The target is a cysteine hydrolase from Pseudomonas.

Target sequence: MTSYALTGAVIDDEGVTTIINEFTTSAARAAEWIRFYTGNSFTGTLILITTDIDGIKGKRRIVLDH

Starting antibody Fv, numbered sequentially along each chain: VH: QVQLVQSGAEVKKPGSSVKVSCKASGGNFNFYAYGWVRQAPGQGLEWMGVIEPFRRITDYPQRFQGRVTITADESTATAYMELRSLRSDDTAVYYCARGRNLGNYIFNKEYWGQGTLVTVSS VL: DIQMTQSPSSLSASVGDRVTITCRASDMISDNLNWYQHKPGEAPKLLIYSASSLNTGVPSRFSGSGSGTDFTLTINNLQPEDFATYYCQQVYSSPLSFGGGTKVEIK

The two are predicted to dock like this:
Amino acid sequence: MTSYALTGAVIDDEGVTTIINEFTTSAARAAEWIRFYTGNSFTGTLILITTDIDGIKGKRRIVLDH
Amino acid sequence: QVQLVQSGAEVKKPGSSVKVSCKASGGNFNFYAYGWVRQAPGQGLEWMGVIEPFRRITDYPQRFQGRVTITADESTATAYMELRSLRSDDTAVYYCARGRNLGNYIFNKEYWGQGTLVTVSS
Amino acid sequence: DIQMTQSPSSLSASVGDRVTITCRASDMISDNLNWYQHKPGEAPKLLIYSASSLNTGVPSRFSGSGSGTDFTLTINNLQPEDFATYYCQQVYSSPLSFGGGTKVEIK
């Protein structure tokens, strides 16, 4: 069982900061998150944390600069 | 500037359905929340529901007895509200509004559509 | 469901007056309360969010206070453009209910 958590902060196209804290067990859903934030008008930094029963298995830093 | 443009006024018979559209300008359509509010003549504002397209969340009051459905089309940046089994007391102006979910349904910098009059009469 | 009780239902006031409108929630909502101004033929306008935060472009003569269950909208130095109906809305728990409204009329 693998879970995905997306956390961090984004600044939207109106200059407002939003704290992101999303969770899923779907790899496809996690990929949708990454495509959405990287494909749209956001700035900020997100961390995707991949976890299984034994603990954290990965951390991916996503820098948004659009 | 963000604009929400709603479909035009409608006259409907009791028992029929109406679907009002709300086209949003600007990018990031799925990021925001789209709520619907109505006002019947001489009455106050009534919350009809909300959709958060990115989070795949919809929510409605039980008082509509399952008669309302709110949807969103990302490709056209358009939110929709459908009200079924219309009654004369559904005559109202229907508004869409865009907000931003900052947790617990807190909506900052709300933008509103111009309103859509729906008249239900025989 | 959380009921929002708004009072008074109407009031008459003169330009320059200070008016106070109250809103009470039937259950604890912390500061999750918005205030709106609504004029006939126009969409509602958000005045105050999070009980006391003034929305962009809203005059500083509007202020909001309260937390928990009891909330107040205050309009200082009432202006001709402030004659409207005012609504509170709780945004804590679905359904996101409105108060019954307060019509502010010219005396």

All structures and binding effects here are model predictions, and experiments might show something different.

What happens with VH F31W, which enlarges an aromatic ring in CDR-H1?

Result: The swap is predicted to improve binding and becomes the incumbent. Tryptophan keeps phenylalanine's contacts with target V10, D12, T18, F36, Y37 and F42 and adds a hydrogen bond to D12. A ring bearing an NH donor probably suits this greasy patch with its acidic edge, though contacts also shift elsewhere.

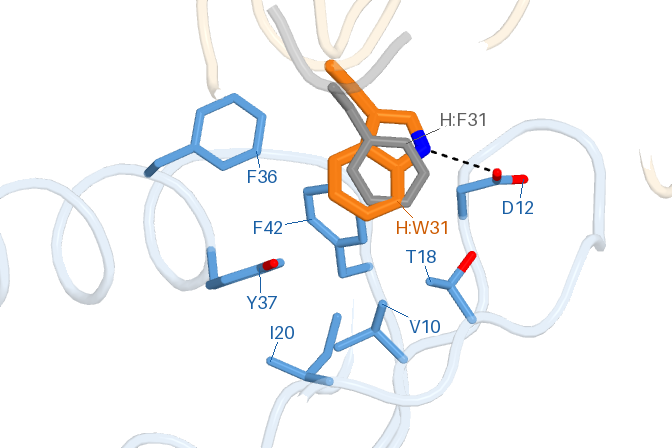
VH F31W, with the old side chain gray, the new one orange, and target residues including D12, F36, Y37 and F42 blue. Here and below, any dashes link polar atoms that lie close in one sampled model; the text goes by what most predictions agree on, which may be fewer bonds.

How does a positive charge fare nearby in CDR-H1, as VH N28R?

Result: It comes out far behind in the prediction. Like asparagine, arginine lies against target D13, N40, S41 and F42, and it trades a hydrogen bond to D13 for a salt bridge. However, VH N30 and VH Y32 lose packing, suggesting that the long side chain unsettles its own loop.

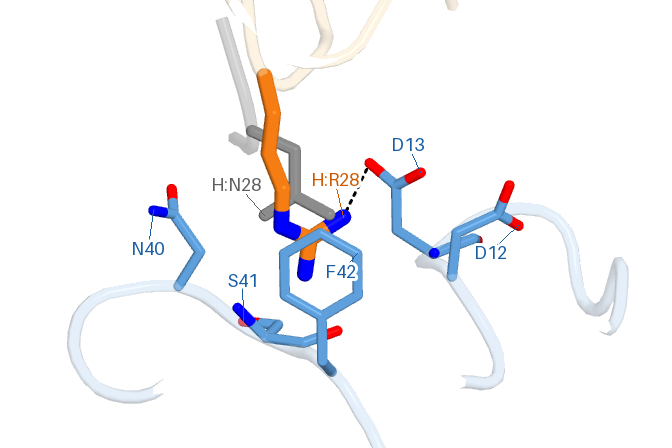
VH N28R beside target D13, N40, S41 and F42.

What does VH Y32V do, putting a small branched residue in CDR-H1?

Result: It is predicted to impair binding severely. Tyrosine hydrogen-bonds to target D13 and rests against D13 and E14. With valine, the model cannot place the antibody reliably, perhaps because both the reach and the hydroxyl are gone.

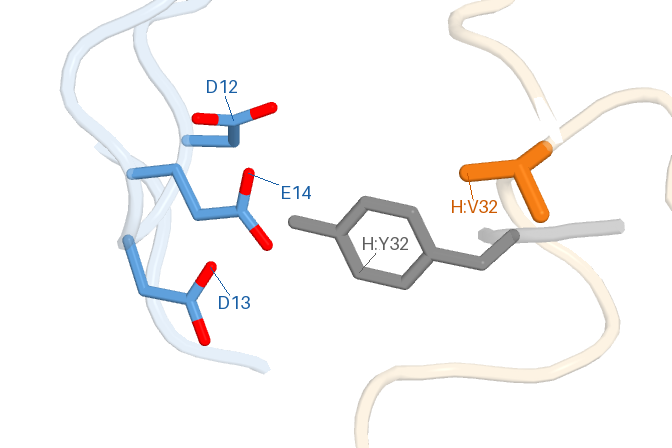
VH Y32V with target D12, D13 and E14.

And an acid at the same position, VH Y32D?

Result: This variant is much less likely to bind, by the model. No dependable complex emerges to compare with tyrosine's. Aspartate is short, as valine is, and its charge would plausibly be repelled by the target's D12, D13 and E14 loop.

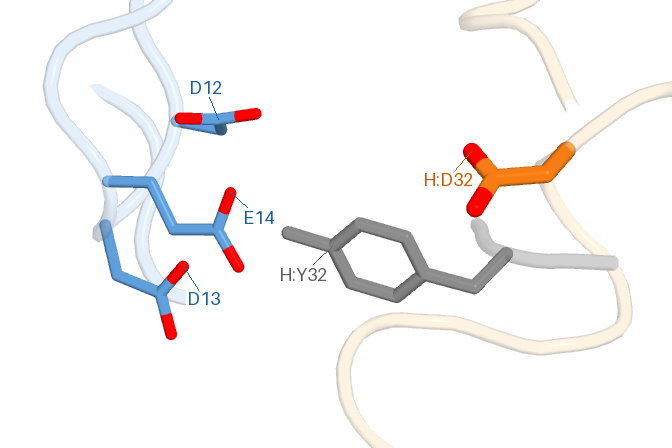
VH Y32D near the target loop of D12, D13 and E14.

What follows when VH R100I exchanges charge for hydrocarbon in CDR-H3?

Result: The swap is predicted to diminish binding sharply. Arginine forms salt bridges with target D12 and E14 and leans on V16, while the variant's placement is uncertain. Isoleucine might suit V16, but it cannot pair with either acid.

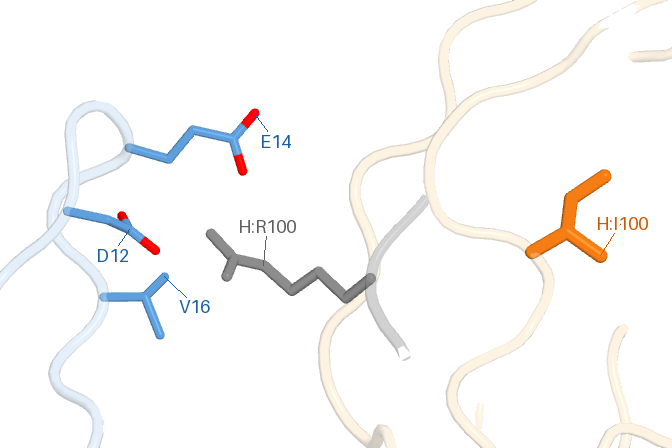
VH R100I laid onto the earlier design's pose, with target D12, E14 and V16.

How does CDR-H2 respond to VH F54L, a smaller hydrophobic residue?

Result: It comes out ahead in the prediction and joins VH F31W in the incumbent. Leucine retains the backbone hydrogen bond to target R29 and the contact with helical F36, but gives up W33 and Y37. Meanwhile, VH W31 gains target I20. Less bulk here may let the tryptophan settle more fully.

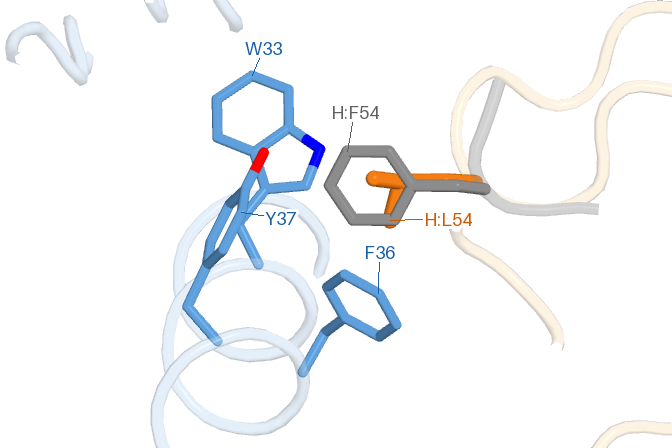
VH F54L against target W33, F36 and Y37.

What about VH N30T, one small polar residue for another in CDR-H1?

Result: It is predicted to impair binding greatly. Both residues touch target F36, but VH N28 loses its hydrogen bond to target D13 and its packing against S41, and VH Y32 no longer rests on D13. Threonine branches close to the backbone, which may reshape the loop.

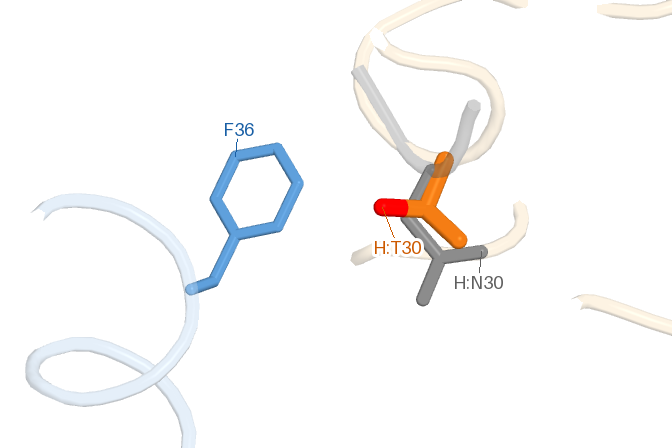
VH N30T next to target F36.

What is the effect of removing a CDR-H3 hydroxyl with VH Y111F?

Result: This step lands far behind the incumbent in the prediction. Either ring only grazes target E14, although VH Y32 loses its packing against target D13. The hydroxyl may help organize this polar edge, but the contacts do not explain so large a drop.

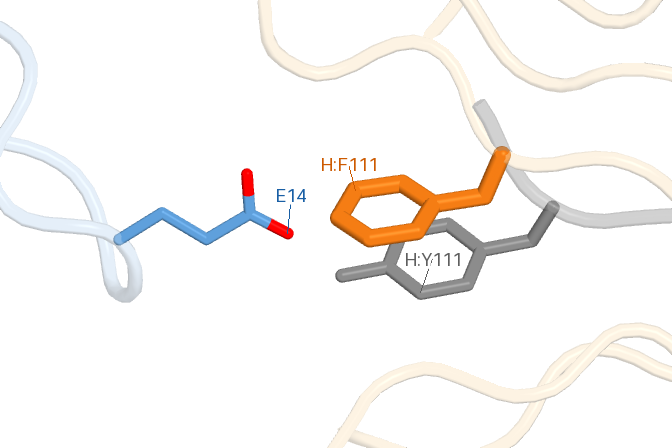
VH Y111F with target E14.

How does a neutral, polar residue do in CDR-H3, as VH R100N?

Result: By the model, the variant is far less likely to bind. Asparagine holds none of arginine's contacts with target D12, E14 and V16, and VH Y32 also loses packing on the acidic loop. Taken with the isoleucine swap, this suggests that the position needs length and positive charge.

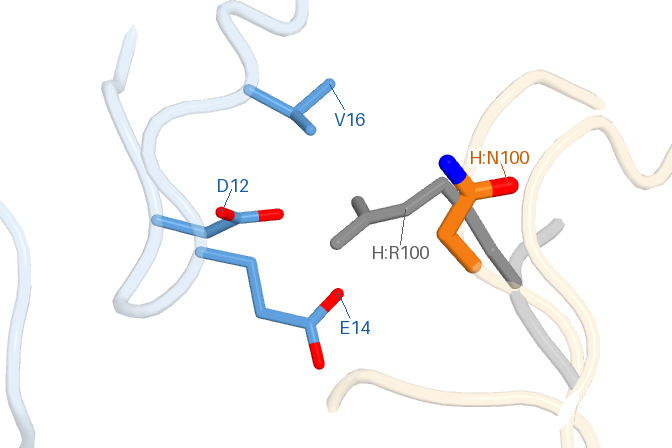
VH R100N facing target D12, E14 and V16.

What if VH Y111N replaces the CDR-H3 ring with a small amide?

Result: It is predicted to diminish binding steeply. Tyrosine makes only glancing contact with target E14, yet asparagine leaves the model without a trustworthy arrangement. Since phenylalanine also fares badly, ring and hydroxyl may both matter, possibly by supporting the loop.

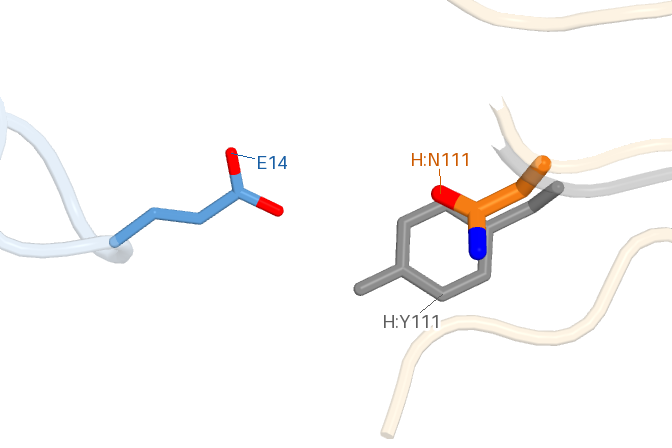
VH Y111N alongside target E14.

Where does VH R98H, at the base of CDR-H3, leave the design?

Result: It comes out far behind in the prediction. Arginine makes a salt bridge with target E14, whereas the histidine variant cannot be positioned with confidence. Shorter and mostly neutral, histidine is probably a poor partner for that acid.

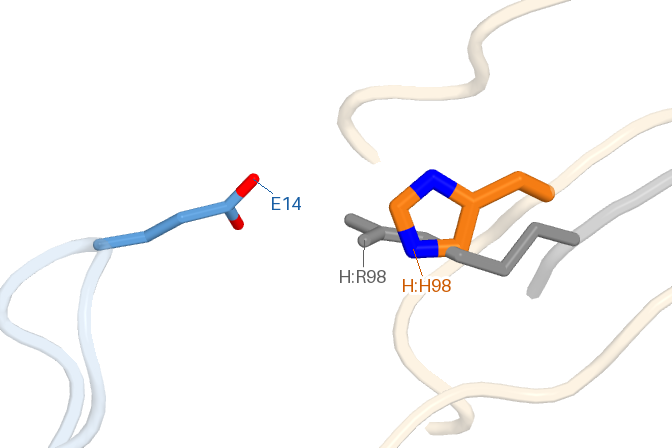
VH R98H near target E14.

What does a polar ring bring to CDR-H2 in VH L54H?

Result: The swap is predicted to impair binding heavily. Histidine keeps leucine's contacts with target R29 and F36 and adds packing and a hydrogen bond with Y37. Extra contacts thus need not help. Both rings tried here reach target Y37 and trail leucine, so they may crowd the site, and burying a polar one could cost more.

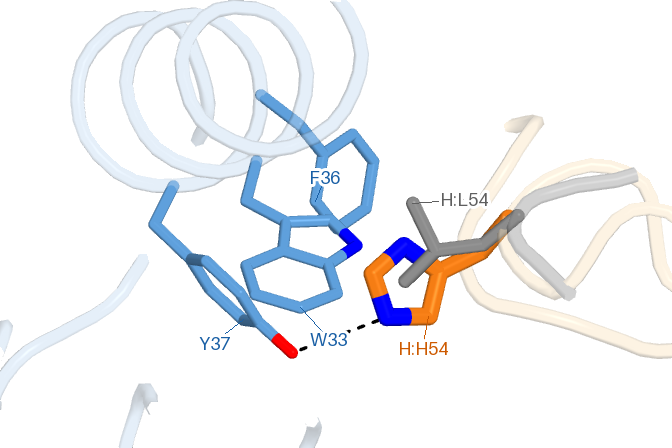
VH L54H beside target W33, F36 and Y37.

How does a branched hydrophobic residue fare in CDR-H1, as VH N28I?

Result: It is predicted to boost binding and is carried forward with VH F31W and VH F54L. Asparagine's hydrogen bond to the target S41 backbone disappears. Isoleucine bonds to target D13 through its own backbone, keeps the packing on D13, S41 and F42, and adds F36 and N40. Compact hydrocarbon seems to suit these two phenylalanines better than an amide or a long, charged arginine.

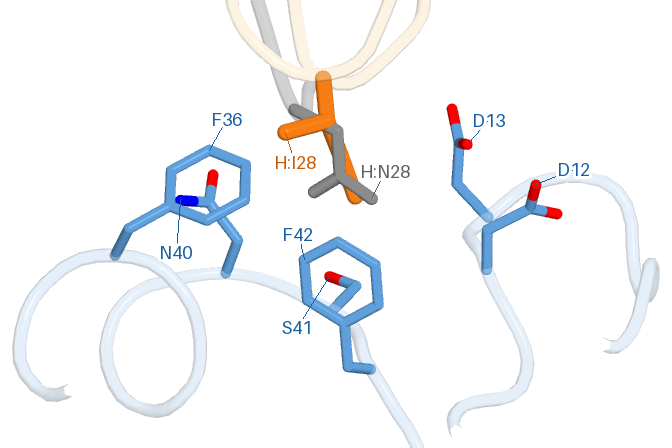
VH N28I among target D13, F36, N40, S41 and F42.

What comes of adding a charge to CDR-H1 with VH Y34R?

Result: Predicted binding is about the same, and the incumbent stays. Neither residue holds a lasting contact with the target, which may explain the tolerance. VH R100 loses its salt bridge to target D12, without an evident penalty.

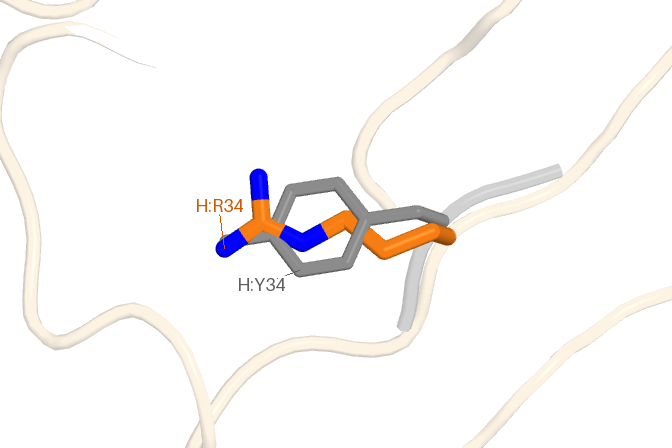
VH Y34R, with no target residue close enough to draw.

What happens when VH R98K exchanges one basic CDR-H3 residue for another?

Result: The variant is less likely to bind, by the model. Lysine keeps the charge but loses arginine's salt bridge to target E14 and finds no stable replacement. Together with histidine, it suggests that arginine's reach and broad hydrogen-bonding tip matter here.

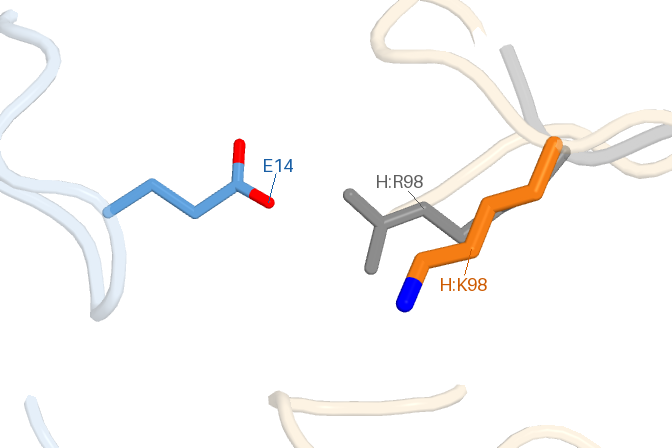
VH R98K with target E14.

How does shortening a polar CDR-H3 residue play out in VH N104S?

Result: It comes out roughly level in the prediction and is not kept. Neither asparagine nor serine engages the target consistently, so there is probably little to gain or lose.

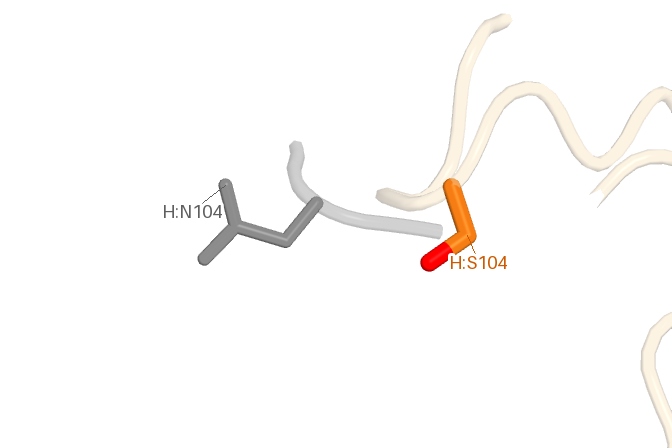
VH N104S, with the old binder laid onto the new pose and no target residue near enough to show.

The best design overall carries VH N28I, VH F31W and VH F54L, with VL unchanged, and comes out far ahead of the start in the prediction.

Final sequence: VH: QVQLVQSGAEVKKPGSSVKVSCKASGGIFNWYAYGWVRQAPGQGLEWMGVIEPLRRITDYPQRFQGRVTITADESTATAYMELRSLRSDDTAVYYCARGRNLGNYIFNKEYWGQGTLVTVSS VL: DIQMTQSPSSLSASVGDRVTITCRASDMISDNLNWYQHKPGEAPKLLIYSASSLNTGVPSRFSGSGSGTDFTLTINNLQPEDFATYYCQQVYSSPLSFGGGTKVEIK

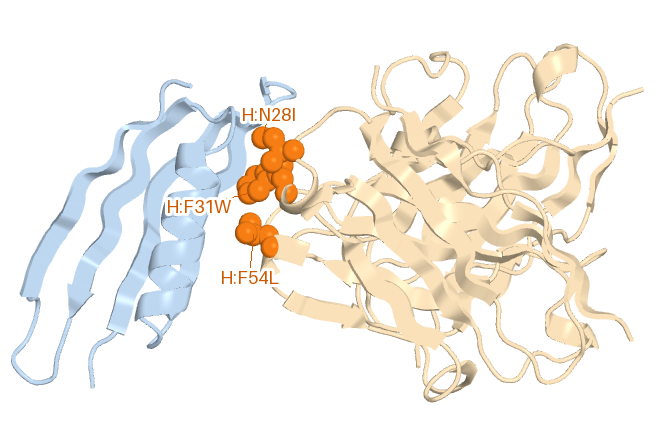
The whole final complex, with the target pale blue, the binder pale orange and the side chains that differ from the start as orange spheres.

Against this target, the predictions favor a binder that covers the hydrophobic patch around F36 and F42 while pairing with the acidic D12, D13 and E14 loop. For the patch, they favor a large aromatic donor in VH W31, flanked by compact aliphatic side chains in VH I28 and VH L54. For the loop, they favor the ring and hydroxyl of VH Y32 and the long, charged side chains of VH R98 and VH R100. VH R56 also pairs with target E32, though no swap tests its importance.

The predictions argue against replacing VH R98 or VH R100, shortening VH Y32, or putting arginine at VH position 28 or histidine at VH position 54. They also favor keeping VH N30 and VH Y111, where even conservative swaps are costly despite little direct contact with the target.